The target is an HTH cro/C1-type domain-containing protein from Moellerella wisconsensis, possibly a single domain of it: MIKNENTLYRHISCLIRNARKEKKISGADMAKKLGISQQQYSRYERGVNNLKLWNLLRIIKILNIEIKEIIDHIDNDELDK

The starting design is a 94-residue minibinder: DDDDEFESVALKSVKEFLEEFKDNFEKISSKKSVSSSDIKFLRKYLAVLEFFFRMLVREYKNNPDDPELKEVAEEAEEYIKAAKKFLDKNAKDD

The predicted pose of the binder on its target:
Amino acid sequence: MIKNENTLYRHISCLIRNARKEKKISGADMAKKLGISQQQYSRYERGVNNLKLWNLLRIIKILNIEIKEIIDHIDNDELDK
Amino acid sequence: DDDDEFESVALKSVKEFLEEFKDNFEKISSKKSVSSSDIKFLRKYLAVLEFFFRMLVREYKNNPDDPELKEVAEEAEEYIKAAKKFLDKNAKDD
């Protein structure tokens, strides 16, 4: 539902930010790789709900994140609420 | 062309995720006694699967003649329905 989608976007945004920092890639470099503005990339990492499927999958590929890792980061309490 | 090749490779990642879900769902649903941990795990998987399904449907509306996108979306919908039915029968309460 809508609440679950917003919570999931926040989880995904956190995972993306952590993976980017671990690989020592700047937000500016990520924006360049994606062909978008640095402001728009920053919104993705802050959990703004405008991320399209292909942009999400491209970010996951660049950062070498597996979709199943998203599952491991979800708290069941957040899903129930 | 490059976007088309990327989209095909990206859909493979979603298909692999669906295959992992199928495997996990079959293992859990074949048990004689399903644990609370199993139910919680399926709920997490279902949430992510529904999230990607909504994104796939949105993309399918933009590309209604894409057979691979349609196939992936239909497969995801099938597993969502099966998982919801299983959870309705086996989830006691939260």

The site is a largely helical, hydrophobic surface that includes target L8, I12, L53, W54, L57, I67, I70, I71 and I74, alongside polar target residues such as E5, K68 and N76. The binder meets it mainly with its third helix. All structures and outcomes here are computed rather than measured, however plausible they seem. Residues belong to the binder unless marked as the target's, and each trial starts from, and is judged against, the best design so far.

## Trial 1

A10 rests on target W54 and L57, S13 grazes target I67, and L56 meets target L53. Is A10→L with S13→L and L56→K an upgrade?

Result: No, a large predicted downgrade, and the edits are dropped. The binder cannot be placed reliably, so contacts offer no explanation. Crowding at position 10 or a charge against target L53 may contribute.

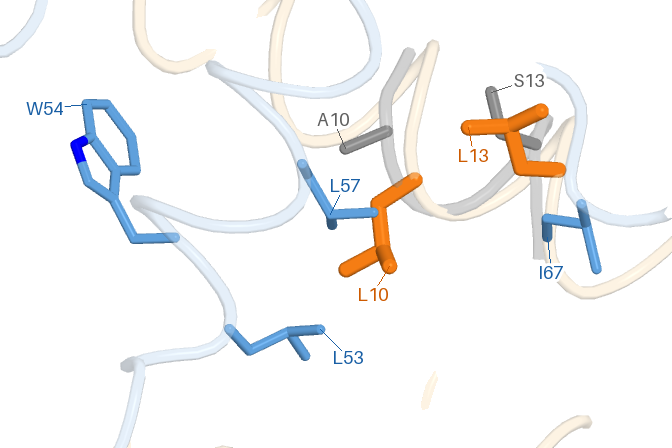
A10→L and S13→L near target W54, L57 and I67, with old side chains gray, new ones orange and target residues blue. Throughout, dashed lines are the polar contacts of just the one model drawn; the description keeps to bonds found in a majority of the models.

## Trial 2

F6 touches target W54 and R58, L11 touches target W54, and E59 lies against target L53 while hydrogen-bonding to target W54. True or false: F6→I, L11→M and E59→A would favor binding?

Result: False; predicted binding is about the same, and the starting design stays. I6 has no lasting contact and A59 loses the hydrogen bond, while M11 still meets target W54. The lost interactions appear dispensable here.

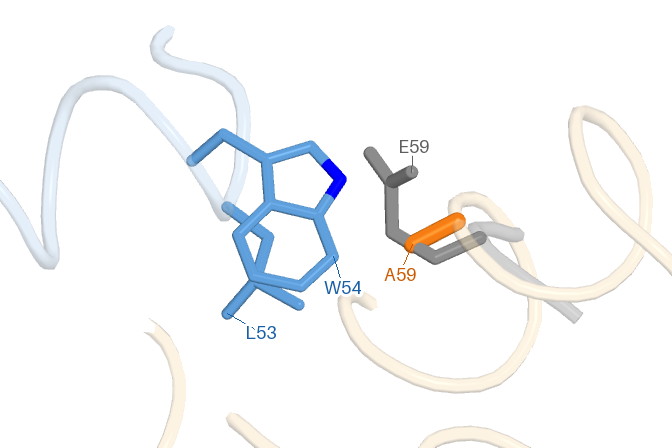
E59→A beside target L53 and W54.

## Trial 3

M55 spans target K52, L53 and L56, near E59 and its hydrogen bond to target W54. Briefly, what do M55→L and E59→D do to binding?

Result: Essentially no predicted effect, so neither is kept. L55 reaches only target L53, but D59 and R58 hydrogen-bond to the backbone of target L53 and L51, respectively. Gains and losses may cancel.

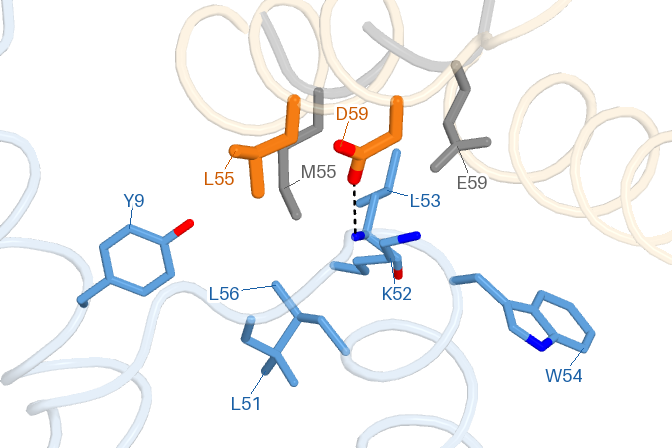
M55→L and E59→D among target L51, K52, L53, W54 and L56.

## Trial 4

E7 leans on target W54, while A47 only brushes target L8 and L79. Up, down, or flat: binding after E7→K and A47→I?

Result: Up, by prediction, and both edits carry forward. K7 stays on target W54, I47 reaches target I74, and K40 and R43 settle against target L79. Isoleucine plausibly fills hydrophobic space that alanine leaves empty, though neither edit is tested alone.

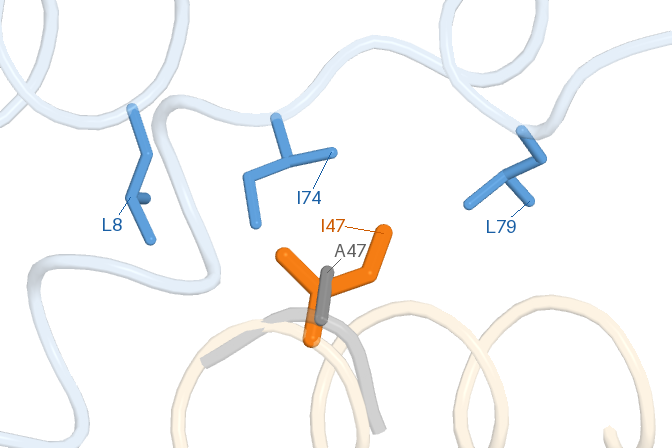
A47→I near target L8, I74 and L79.

## Trial 5

F17 covers target I67, K68 and I71, and V48 sits against target I70 and I71. Would F17→K and V48→W make binding worse or better?

Result: Far worse in the prediction, and both are dropped. K17 retains only target I67, W48 touches target I12, I70 and I74, and E20 loses its salt bridge to target K68. Lost aromatic cover, excess bulk at 48, or both could be responsible.

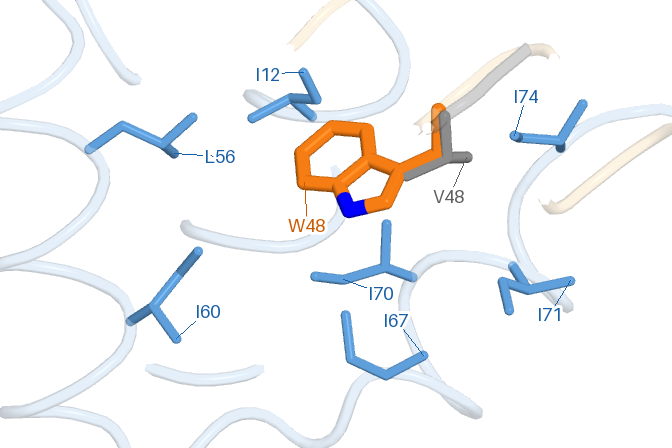
V48→W among target I12, I70, I71 and I74.

## Trial 6

A10 touches target L57, L56 now only skims target L53, and R58 has no stable target partner. Is A10→G with L56→M and R58→E an upgrade?

Result: Yes, a predicted upgrade, and all three carry forward. M56 nestles against target L53, G10 almost loses target L57, and E58 remains unengaged. Flexible methionine may fit better, but its share of the gain is unknown.

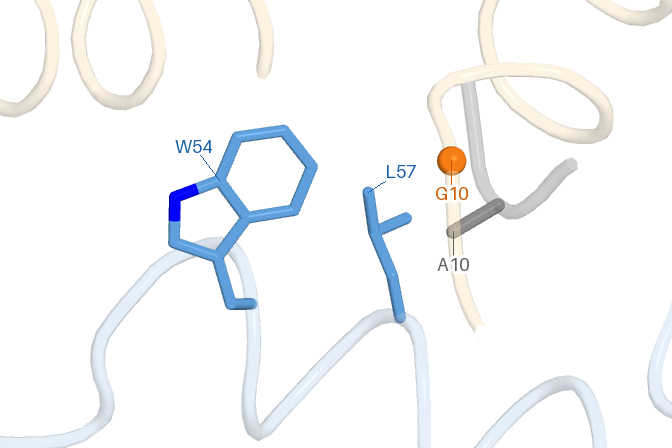
A10→G near target W54 and L57.

## Trial 7

F17 lies across target I67, K68 and I71, E20 sits near the like charge of target E66, and R54 forms a salt bridge with target E5. True or false: F17→I, E20→Y and R54→E would favor binding?

Result: False; they are predicted to disfavor it strongly and are discarded. I17 touches only target I67, although Y20 takes over the patch F17 covered. E54 replaces attraction to target E5 with likely repulsion, a plausible part of the loss.

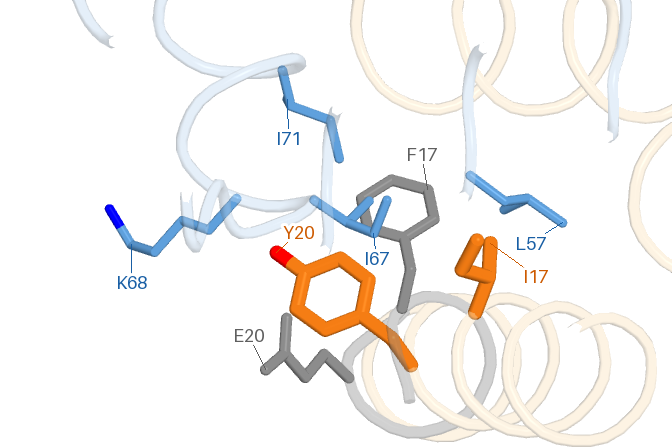
F17→I and E20→Y beside target I67, K68 and I71.

## Trial 8

R43 touches target L79, I47 sits among target M1, I2, L8 and I74, and F51 meets target L8, Y9 and I12. Briefly, how do R43→Q, I47→R and F51→R affect binding?

Result: They greatly impair predicted binding and are dropped. Q43 scarcely reaches target L79. R47 and R51 form salt bridges with target E78 and E5, respectively, but give up target I74 and I12. The new charge pairs apparently cannot replace hydrophobic packing.

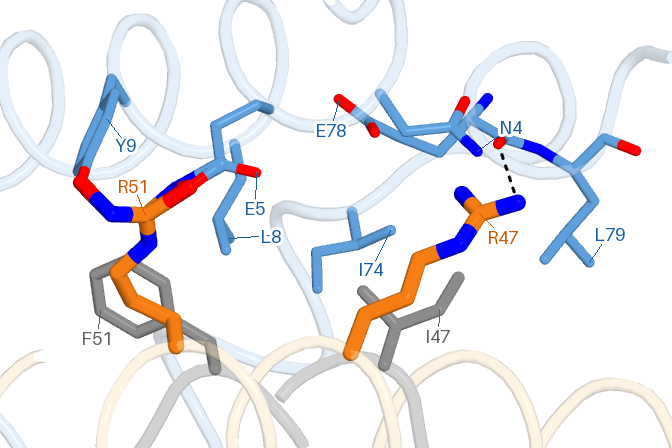
I47→R and F51→R near target E5, L8, Y9, I74 and E78.

## Trial 9

S8 has no regular target contact, Y45 touches target I71, and R54 pairs with target E5. Up, down, or flat: binding after S8→Q, Y45→F and R54→H?

Result: Down, as computed, so none is kept. Q8 stays unengaged and F45 adds target I67, while H54 trades the salt bridge for contact with target I2. That trade may matter, as may F17 slipping off target K68 and I71.

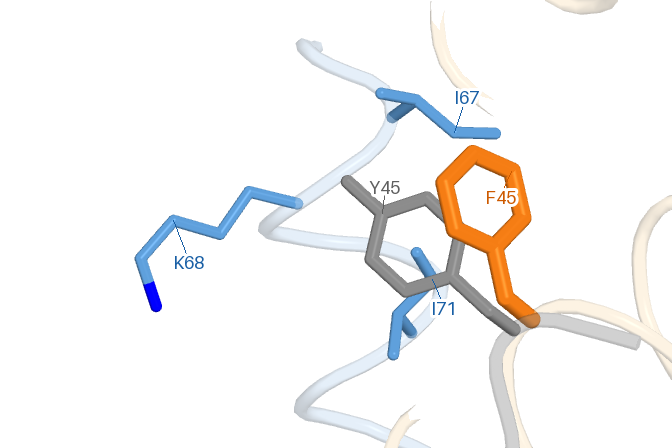
Y45→F beside target I67, K68 and I71.

## Trial 10

D1 and K27 make no lasting target contact, and R43 rests on target L79. Would D1→S, K27→Y and R43→K make binding worse or better?

Result: Better, by prediction, and this becomes the best design so far. S1 and Y27 remain unengaged, and K43 keeps target L79. K40 gains target N76 while V48 loses target I71. These small shifts do not explain the improvement.

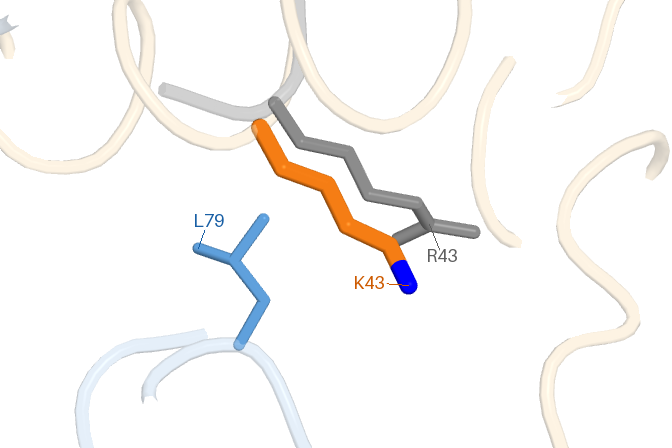
R43→K beside target L79.

## Trial 11

K44 runs along target I71, I74, N76 and L79, hydrogen-bonding to target N76 and the backbone of target I74. V48 touches target I70. Is K44→E with V48→A an upgrade?

Result: No, a steep predicted downgrade, and both are dropped. E44 only grazes target I71 and N76, and A48 meets target I71. Glutamate cannot donate lysine's hydrogen bonds, which probably hurts, and alanine may underfill its space.

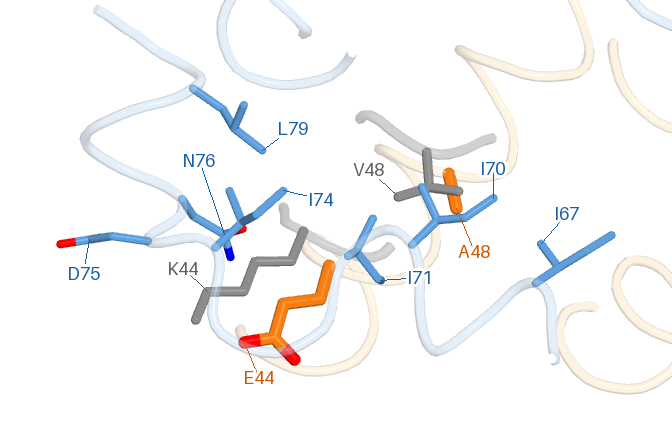
K44→E and V48→A near target I70, I71, I74 and N76.

## Trial 12

K44 hydrogen-bonds to target I74 and N76, whereas E58 has no settled target partner. True or false: K44→D and E58→P would favor binding?

Result: False; modelled binding falls sharply, and neither is kept. D44 touches target I71 but loses the hydrogen bonds and approaches negatively charged target D75. Repulsion is likely, and proline may also distort the binder's third helix.

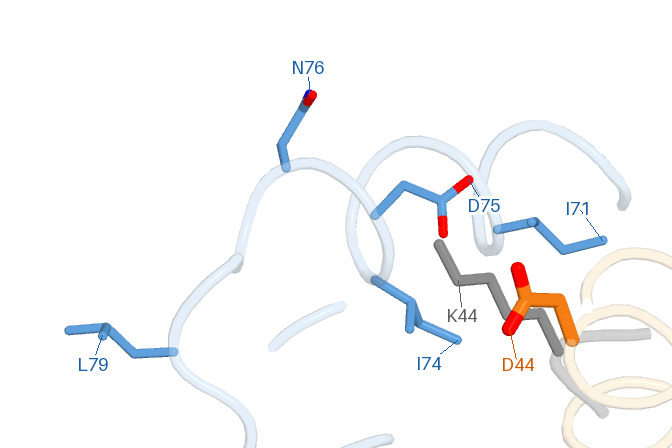
K44→D near target I71, I74, D75 and N76.

## Trial 13

K44 holds target I74 and N76, F52 lies against target L56, I67 and I70, and E59 engages target L53 and W54. Briefly, what do K44→R, F52→A and E59→N do to binding?

Result: They severely impair predicted binding and are discarded. No dependable bound arrangement emerges to show why. Removing the F52 ring is a reasonable suspect, since arginine preserves the charge at 44 and position 59 tolerates other edits, but arginine's shape could also matter.

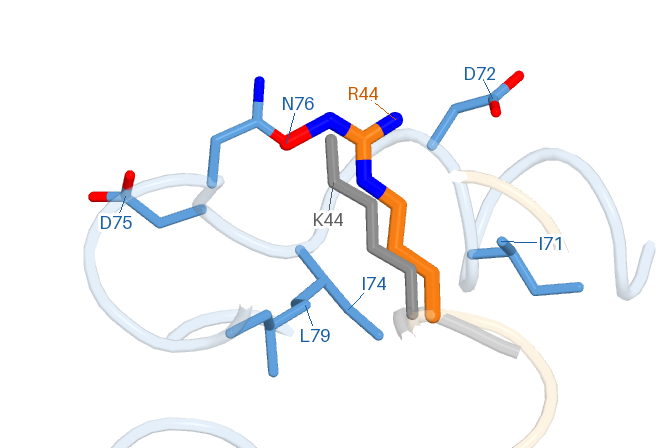
K44→R near target I71, I74, D75 and N76.

## Trial 14

D3 lacks a consistent target contact, K40 touches target N76 and L79, and M55 spans target K52, L53 and L56. Up, down, or flat: binding after D3→E, K40→Q and M55→L?

Result: Roughly flat in the prediction, so none carries forward. E3 stays unengaged, Q40 adds a hydrogen bond to target N76, and L55 keeps only target L53. A charge at 40 seems optional.

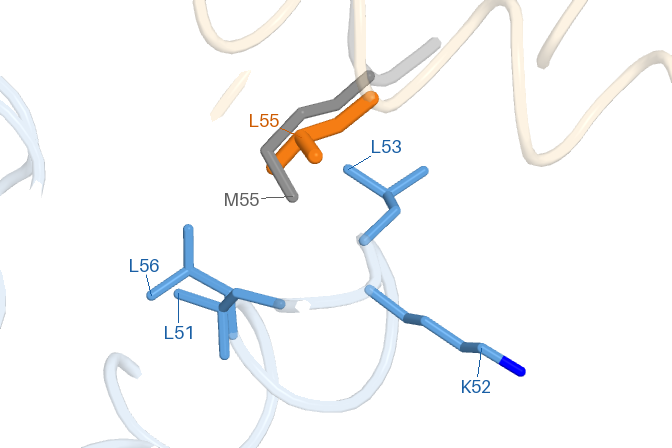
M55→L beside target K52, L53 and L56.

## Trial 15

M55 contacts target K52, L53 and L56, while N62 has no firm target contact. Would M55→L and N62→K make binding worse or better?

Result: Neither, as modelled, and the best design so far stands. L55 again meets only target L53, and K62 nears the like charge of target K52. Three level outcomes involving leucine suggest that methionine's extra reach at 55 adds little.

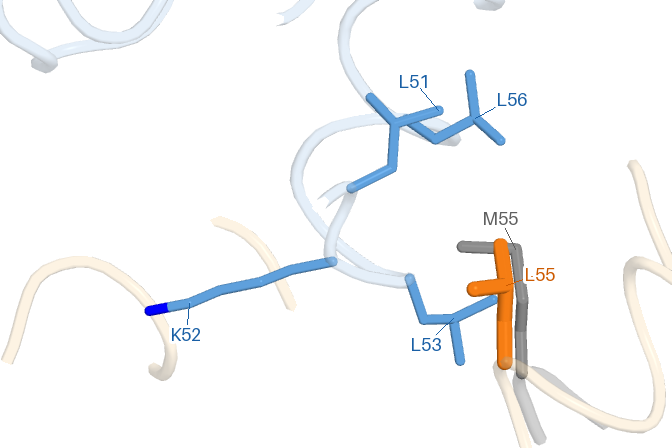
M55→L near target L51, K52, L53 and L56.

## Trial 16

R54 forms a salt bridge with target E5, and M56 rests on target L53. Is R54→V with M56→L an upgrade?

Result: No, a predicted downgrade, and both are dropped. V54 loses hold of the target, while L56 still touches target L53. Every trial that replaces R54 fares worse, which points to the salt bridge, though other edits always accompany its loss.

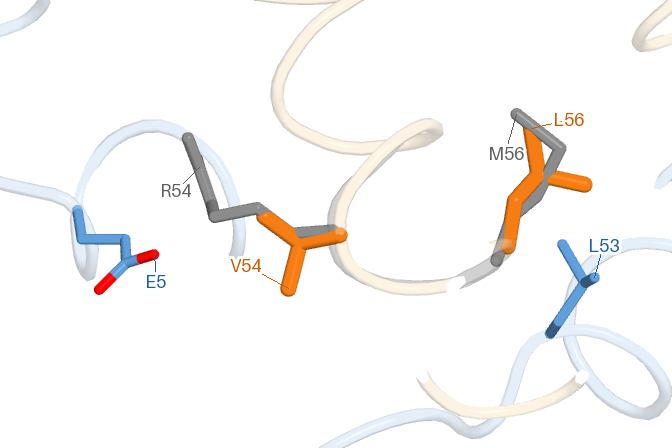
R54→V and M56→L near target E5 and L53.

## What does this target want?

The best design overall comes from trial 10: SDDDEFKSVGLKSVKEFLEEFKDNFEYISSKKSVSSSDIKFLKKYLIVLEFFFRMMVEEYKNNPDDPELKEVAEEAEEYIKAAKKFLDKNAKDD

It carries D1→S, E7→K, A10→G, K27→Y, R43→K, A47→I, L56→M and R58→E, and is predicted to bind far better than the start, with a confidently modelled interface.

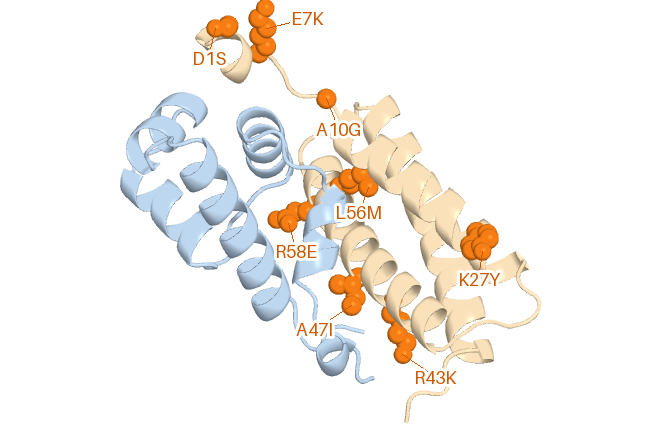
The final complex, with the target pale blue, the binder pale orange and side chains changed from the start as orange spheres.

The predictions favor a hydrophobic face on the binder's third helix: isoleucine at 47 against target L8 and I74, a medium-sized valine at 48 against target I70, and phenylalanines at 51 and 52 over target I12, L56 and I67. Methionines at 55 and 56 meet target L53, with leucine apparently as good at 55. From the second helix, aromatic F17 covers target I67, K68 and I71.

Around that face, they favor lysine at 44, hydrogen-bonding to target N76 and the backbone of target I74, and arginine at 54, pairing with target E5. Positions 6, 11, 40 and 59 look more forgiving.

As far as grouped edits can show, the predictions argue against charges within the hydrophobic face, acidic residues at 44 or 54, large size changes at 48 or 52, and proline in the third helix.